The most distinctive residue at this binding site is a tryptophan, the only one in the target, on a helix of a hemerythrin-like domain-containing protein from Pseudomonadota. Around it lies a surface of alanines, leucines and methionines, broken up by glutamates, a glutamine and a lysine. The binder was a nanobody, a single antibody domain that reaches its target mainly through three loops, CDR1 to CDR3.

Target sequence: MTTTQASTSARSSKTKAGSKAGRRNARAAAKPADAIKLLKDDHRQVKAWFKEYESLEEDAKKQAMAEQICLALTVHTQIEEEVFYPAIRKAIDDDDMLDEAEVEHASAKQLIAEIRAMKAGERLFDAKVTVLGEYIAHHVEEEETEMFPEAREAKVDLKALGAQMAERKAELMARARPN

Starting nanobody sequence: QVQLVESGGGLVQAGGSLRLSCAVSGRTSSVFNAGWFRQAPGKEREFVATIYWYGTSALYADSVKGRFTISRDTAKNMVFLQMNSLKIEDTALYYCAVSNKLDILGFENEKNIDYWGQGTQVTVSS

Residues were numbered sequentially along each chain, not by an antibody scheme. Everything here, structures and binding outcomes alike, came from calculation; nothing was tested at the bench.

In the starting model, the binder's Leu102, Ile104 and Leu105 (CDR3) formed a greasy patch. Leu102 lay against the target's Trp49, Gln68 and Leu71, Ile104 against Ala64, and Leu105 against Leu56, Lys61 and Met65. From CDR2, Tyr52 and Ser57 reached Glu67, Tyr54 reached Arg177, and Leu59 covered Ala60 and Lys61. Phe32 in CDR1 touched Met173, and the framework's Lys65 paired with Glu58. Each variant below was compared with the baseline, meaning the best design so far.

### Variant 1: leucine 105 to tyrosine, asparagine 109 to serine

This variant carried two CDR3 mutations, leucine 105 to tyrosine and asparagine 109 to serine, and was a far poorer predicted binder. The baseline stayed as it was. Leu105 had been set among the target's Leu56, Lys61 and Met65, while Asn109 had no steady contact. With both changed, the model no longer placed either residue reliably. Tyrosine's added size and polar hydroxyl may have suited that greasy spot badly, but the serine was never tested apart from it.

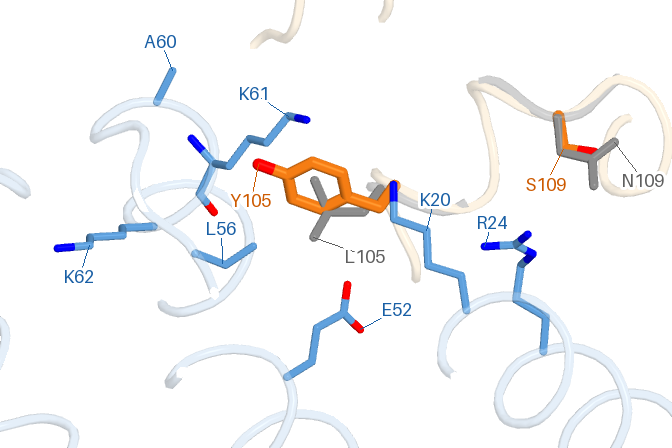
Leucine 105 to tyrosine and asparagine 109 to serine, with the old side chains in gray, the new ones in orange and target residues including Leu56 and Lys61 in blue; the variant is laid onto the baseline's pose. Dashes in these pictures mark polar contacts in a single prediction; the text counts only contacts that most of the models share.

### Variant 2: threonine 56 to arginine

Changing threonine 56 to arginine, in CDR2, gave a predicted binder about equal to the baseline, which was kept. Thr56 had only grazed the target's Glu67, and Arg56 did no more, so the possible attraction between opposite charges never became a firm contact. Elsewhere, the binder's Thr74 gained a side-chain hydrogen bond to the backbone of Pro178, while its Asp103 came near Glu52. Those two negative charges may have offset the new bond.

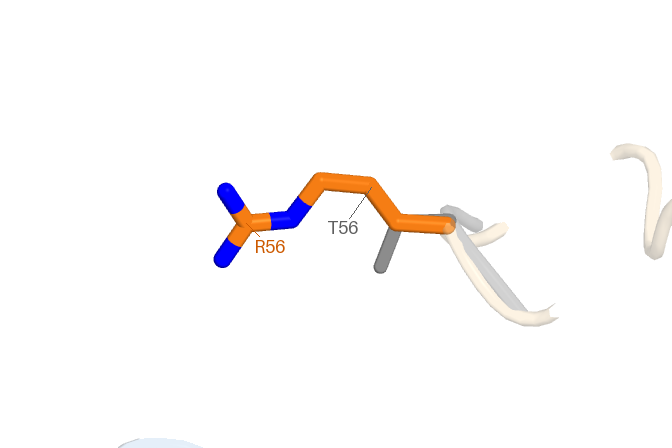
Threonine 56 to arginine, with the old binder laid onto the new pose and no target residue close enough to be drawn.

### Variant 3: glycine 106 to serine

Glycine 106 to serine, in CDR3, made a far poorer predicted binder, and the baseline did not change. Gly106 had touched nothing on the target steadily, yet with serine there the modelled placement became unreliable. Lost contacts at this position cannot explain that. Glycine has no side chain, so even a small one may have disturbed the loop that holds the neighboring Leu105.

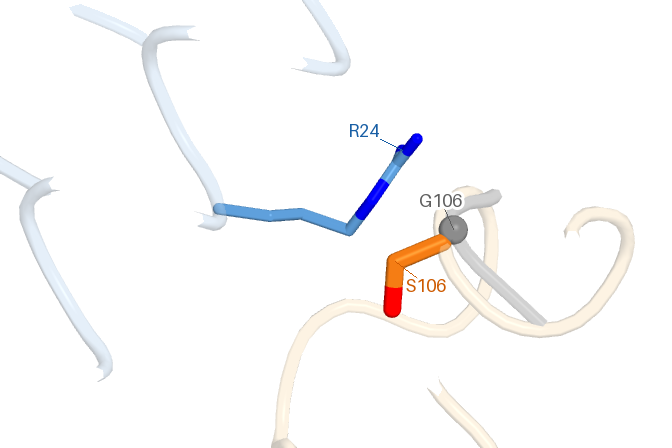
Glycine 106 to serine, laid onto the baseline's pose, with the target's Arg24.

### Variant 4: phenylalanine 32 to histidine, asparagine 100 to valine

Together, phenylalanine 32 to histidine in CDR1 and asparagine 100 to valine in CDR3 produced a better predicted binder, which became the new baseline. His32 still rested on the target's Met173, as Phe32 had, and position 100 made no steady contact before or after. What changed was the pose: Tyr52 now also lay on Ala64, and Tyr54 on Ala174. Those extra nonpolar contacts may account for the gain, though neither mutation can be credited alone.

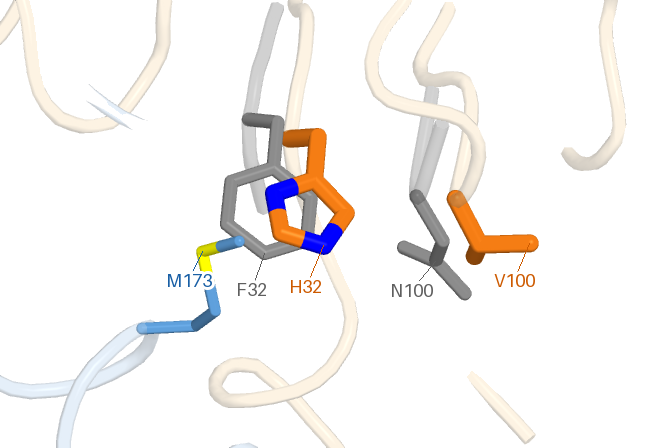
Phenylalanine 32 to histidine and asparagine 100 to valine, with the target's Met173.

### Variant 5: serine 29 to leucine

With serine 29 to leucine, in CDR1, the result was a far poorer predicted binder, so the baseline stood. Ser29 sat at the edge of the interface, just brushing the target's Ala174, and Leu29 did the same. The contacts do not explain so large a drop.

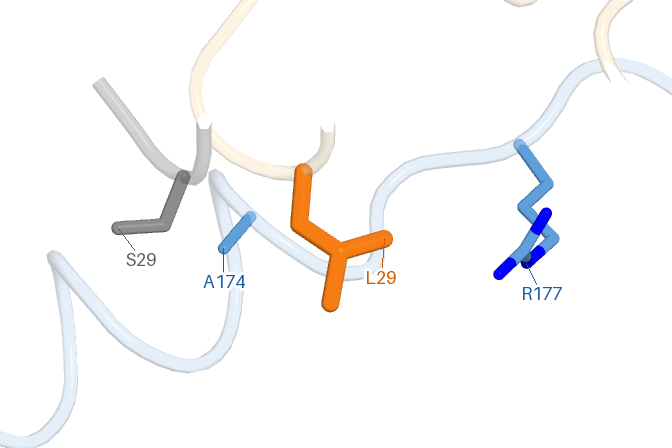
Serine 29 to leucine, near the target's Ala174 and Arg177.

### Variant 6: leucine 102 to tyrosine

Leucine 102 to tyrosine, in CDR3, was a far poorer predicted binder and was not carried forward. Leu102 had lain across Trp49, Gln68 and Leu71 of the target, and its backbone had hydrogen-bonded to Gln68. With tyrosine, the model gave no dependable placement for the residue. The likely problem was size: a bulkier aromatic ring, tipped with a polar group, where a compact greasy side chain had fitted.

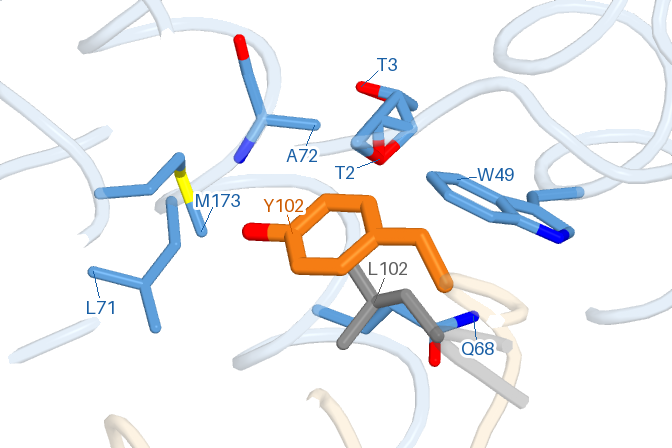
Leucine 102 to tyrosine, among target residues including Trp49, Gln68 and Leu71.

### Variant 7: serine 29 to leucine, serine 57 to lysine

Here serine 29 to leucine was combined with serine 57 to lysine in CDR2, and the pair was a far poorer predicted binder. The baseline remained in place. Ser57 had lain against Ala64 and hydrogen-bonded to Glu67 through both its backbone and its side chain; neither new residue was placed with confidence. Lysine's charge could in principle have suited Glu67, but its length may have been too much beside Ala64. Serine 29 to leucine had already done as badly alone, so the lysine's share is unknown.

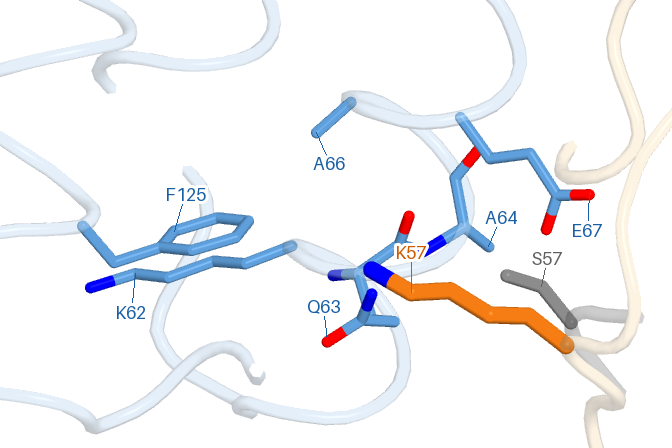
Serine 57 to lysine, laid onto the baseline's pose, with target residues including Ala64 and Glu67.

### Variant 8: tyrosine 54 to leucine, leucine 102 to serine

Tyrosine 54 to leucine and leucine 102 to serine, made together, gave a far poorer predicted binder, and the baseline was retained. Tyr54 had covered the target's Met173 and Ala174; Leu54 moved to Leu71 instead. Ser102 held nothing steadily, whereas Leu102 had touched Trp49, Gln68 and Leu71. As the pose shifted, Tyr52 also lost its contacts with Ala64 and Gln68. A new salt bridge from Glu108 to Lys61 did not make up for this. Serine is probably too small and polar to replace leucine at 102, though the two mutations were not separated.

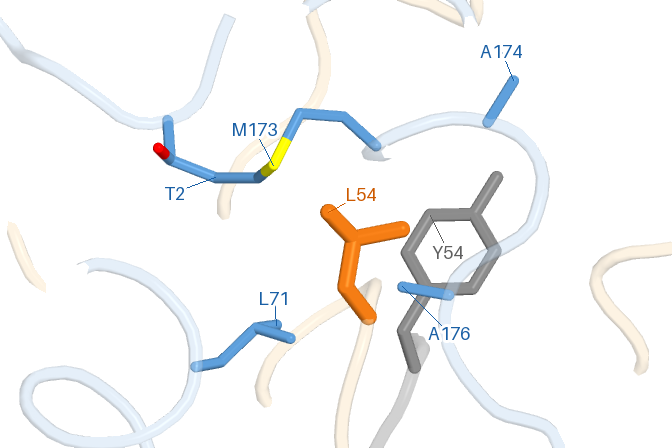
Tyrosine 54 to leucine, with target residues including Leu71, Met173 and Ala174.

### Variant 9: histidine 32 to glutamine

Histidine 32 to glutamine was a better predicted binder and became the new baseline. Both side chains rested on the target's Met173, so that contact does not distinguish them. The pose shifted, and Leu102 gained contact with Ala72, which may have helped by burying more greasy surface. The shift also had an apparent cost, bringing the binder's Asp62 near Glu58, negative against negative.

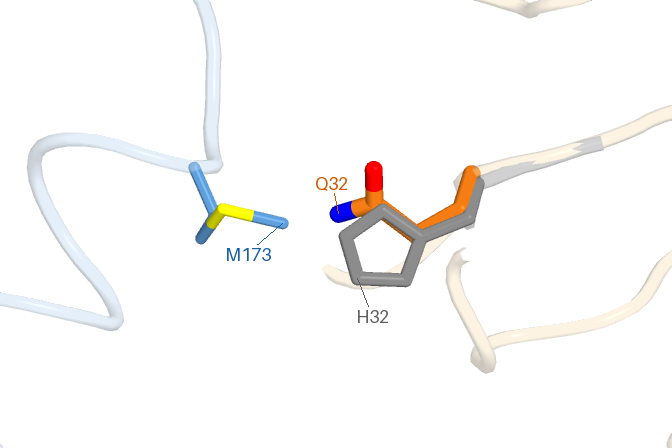
Histidine 32 to glutamine, against the target's Met173.

### Variant 10: serine 29 to aspartate, tyrosine 52 to tryptophan

The combination of serine 29 to aspartate and tyrosine 52 to tryptophan was a poorer predicted binder, leaving the baseline unchanged. Tyr52 had lain on Ala64, Glu67 and Gln68, with side-chain hydrogen bonds to Gln68 and to the backbone of Ala64. Trp52 rested on Leu71 instead, and the backbones of Thr56 and Ser57 lost their hydrogen bonds to Glu67. Asp29 had no steady contact. Tryptophan may simply have been too large for tyrosine's place, but the aspartate could also have contributed.

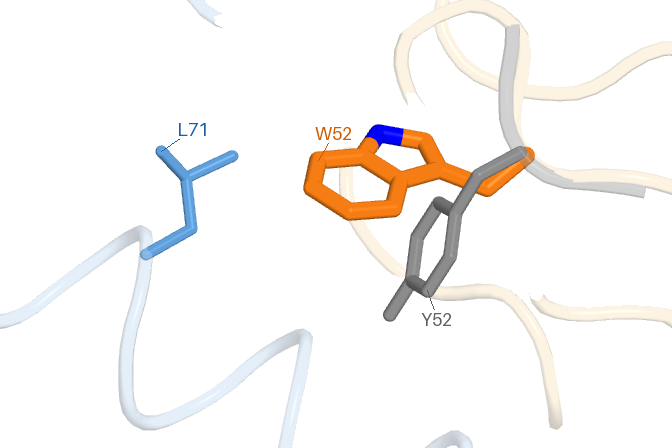
Tyrosine 52 to tryptophan, with the old binder laid onto the new pose and the target's Leu71.

### Variant 11: glutamate 108 to arginine

Glutamate 108 to arginine, in CDR3, yielded a poorer predicted binder, and the baseline was kept. Glu108 had been only a light neighbor of the target's Lys61, but with opposite charge. Arg108 put positive beside positive, and the pose shifted. Repulsion between the two is the likely reason.

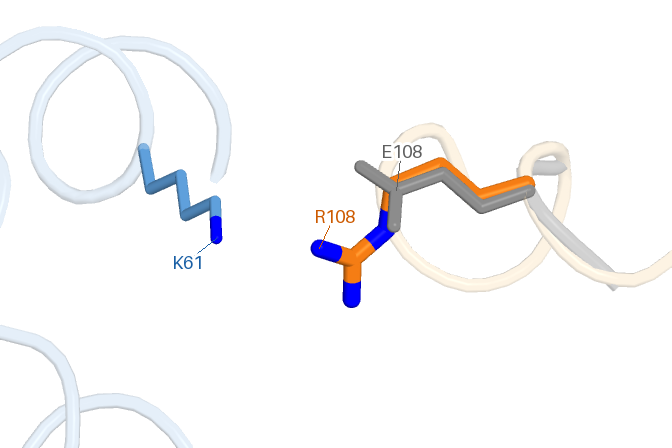
Glutamate 108 to arginine, with the old binder laid onto the new pose and the target's Lys61.

### Variant 12: serine 29 to glutamine

Serine 29 to glutamine came out about level with the baseline as a predicted binder, so nothing was carried forward. Gln29, like Ser29, met Ala174 only in passing, although the pose moved somewhat. An uncharged polar side chain seems acceptable at this edge.

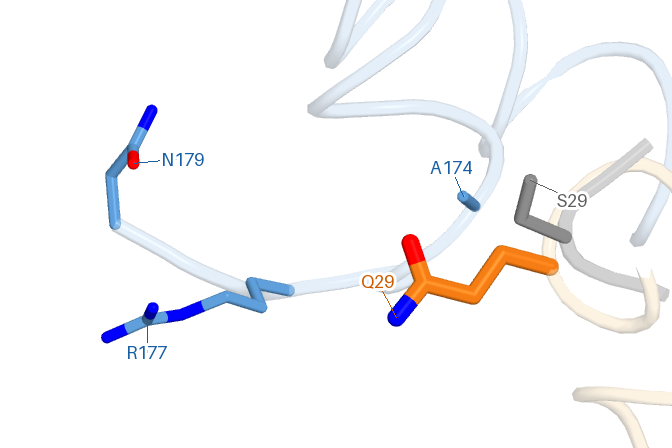
Serine 29 to glutamine, near the target's Ala174, Arg177 and Asn179.

### Variant 13: glycine 26 to serine, valine 31 to arginine

Two CDR1 mutations, glycine 26 to serine and valine 31 to arginine, made a far poorer predicted binder together; the baseline survived. Neither position held the target before or after, so any effect was indirect. In the shifted pose, Tyr52 lost its side-chain hydrogen bonds to Gln68 and to the backbone of Ala64, and Tyr54 left Ala174 for Leu71. Asp103 also came near Glu52, an unfavorable pairing of like charges. Which mutation caused the shift cannot be told.

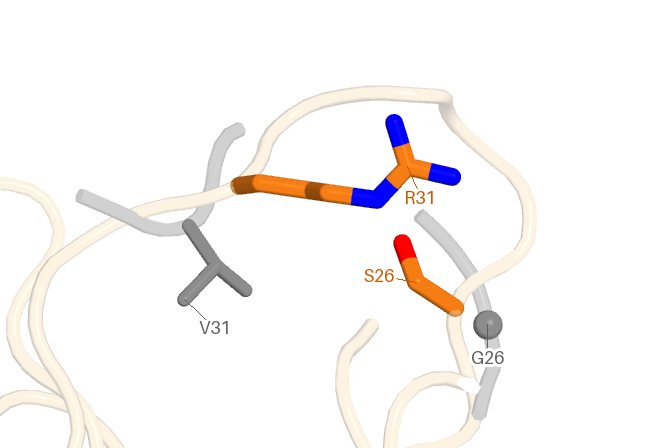
Glycine 26 to serine and valine 31 to arginine, with the old binder laid onto the new pose and no target residue close enough to be drawn.

### Variant 14: serine 57 to tyrosine

Serine 57 to tyrosine was a far poorer predicted binder, and the baseline stayed put. Ser57 had touched Ala64 and bonded to Glu67 through backbone and side chain; Tyr57 could not be placed reliably. A large ring probably had no room where a small serine had fitted closely.

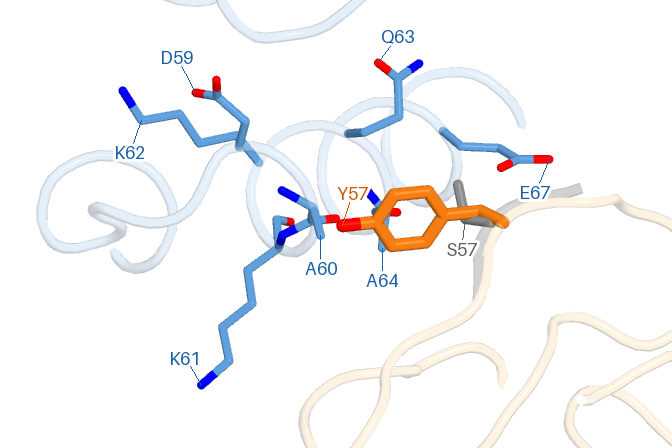
Serine 57 to tyrosine, laid onto the baseline's pose, with target residues including Ala64 and Glu67.

### Variant 15: tyrosine 52 to isoleucine

Tyrosine 52 to isoleucine was a better predicted binder and became the new baseline. Ile52 kept its place against Glu67 and Gln68 but gave up Ala64 and all the side-chain hydrogen bonds tyrosine had made. Tyr54 gained contact with Met173, while Leu102 lost Leu71 and Ala72. A compact, nonpolar side chain may suit this spot because it has no polar group needing a partner.

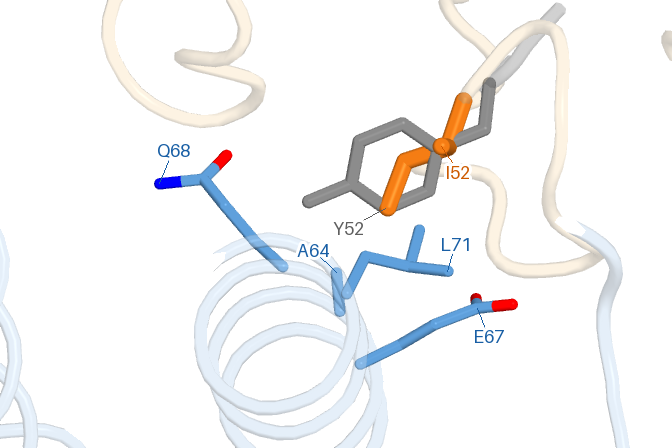
Tyrosine 52 to isoleucine, with the target's Ala64, Glu67, Gln68 and Leu71.

### Variant 16: leucine 105 to phenylalanine

Leucine 105 to phenylalanine matched the baseline closely as a predicted binder and was not adopted. Leu105 now touched Glu52, Leu56, Lys61 and Met65; Phe105 kept only the last two. Leu102 regained Ala72, but Leu59 lost Ala60, and the backbone of Asp103 lost its hydrogen bond to Gln68. Phenylalanine is greasy like leucine, which may be why the losses cost little.

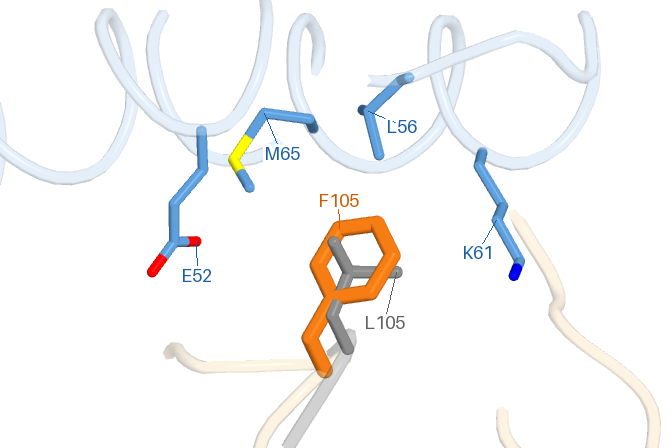
Leucine 105 to phenylalanine, with the target's Glu52, Leu56, Lys61 and Met65.

### Variant 17: isoleucine 104 to lysine

Isoleucine 104 to lysine proved a far poorer predicted binder, and the baseline held. Ile104 had rested on Ala64 while its backbone hydrogen-bonded to Gln68; Lys104 had no trustworthy placement. A charged side chain is a poor match for a nonpolar contact such as Ala64.

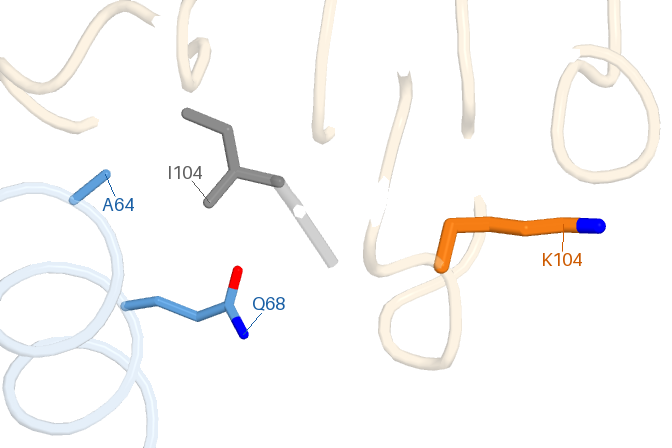
Isoleucine 104 to lysine, laid onto the baseline's pose, with the target's Ala64 and Gln68.

### Variant 18: leucine 105 to methionine

Leucine 105 to methionine was about as good a predicted binder as the baseline, which therefore stayed. Met105 kept Leu56, Lys61 and Met65 and lost only Glu52. Another uncharged, greasy side chain of similar size apparently did the same job.

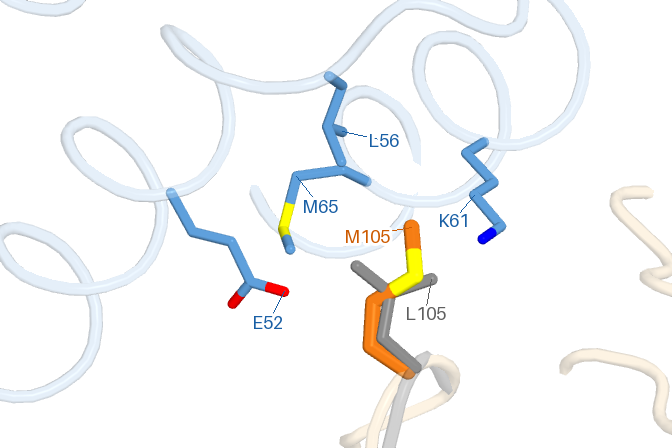
Leucine 105 to methionine, with the old binder laid onto the new pose and the target's Glu52, Leu56, Lys61 and Met65.

### The final design

The best design was the baseline set by variant 15. It differed from the start by glutamine at 32, isoleucine at 52 and valine at 100, and was a far better predicted binder than the starting nanobody.

Final nanobody sequence: QVQLVESGGGLVQAGGSLRLSCAVSGRTSSVQNAGWFRQAPGKEREFVATIIWYGTSALYADSVKGRFTISRDTAKNMVFLQMNSLKIEDTALYYCAVSVKLDILGFENEKNIDYWGQGTQVTVSS

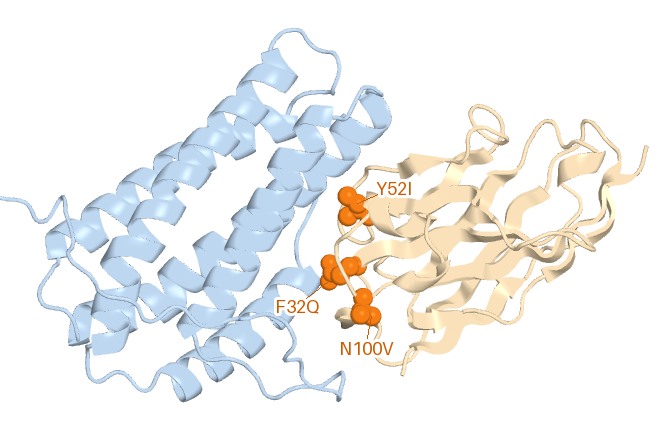
The whole final complex, with the target in pale blue, the binder in pale orange and the side chains that differ from the start as orange spheres.

### What this target wants from a binder

The predictions favor a greasy CDR3 patch at the center. Position 102 favored leucine: tyrosine did far worse alone, and serine did far worse alongside another mutation. Position 104 favored isoleucine over lysine, against Ala64. Position 105 accepted leucine, methionine or phenylalanine about equally; tyrosine failed there, but only in company with a second mutation.

In CDR2, position 57 favored a small serine, able to sit by Ala64 and bond to Glu67. Position 52 favored compact isoleucine over tyrosine, while tryptophan did poorly in a pair. Tyr54 covered Met173, Ala174 and Ala176 in the final model, but its replacement was never tested alone. Lys65 paired with Glu58 and was never varied.

In CDR1, position 32 favored glutamine over histidine against Met173. Position 29 tolerated glutamine but not leucine, for reasons the contacts do not show.

The predictions advise against bulk at 57, positive charge near Lys61, and a side chain at Gly106. They also warn that residues away from the interface can matter: the paired changes at 26 and 31 touched nothing, yet came with a large predicted loss.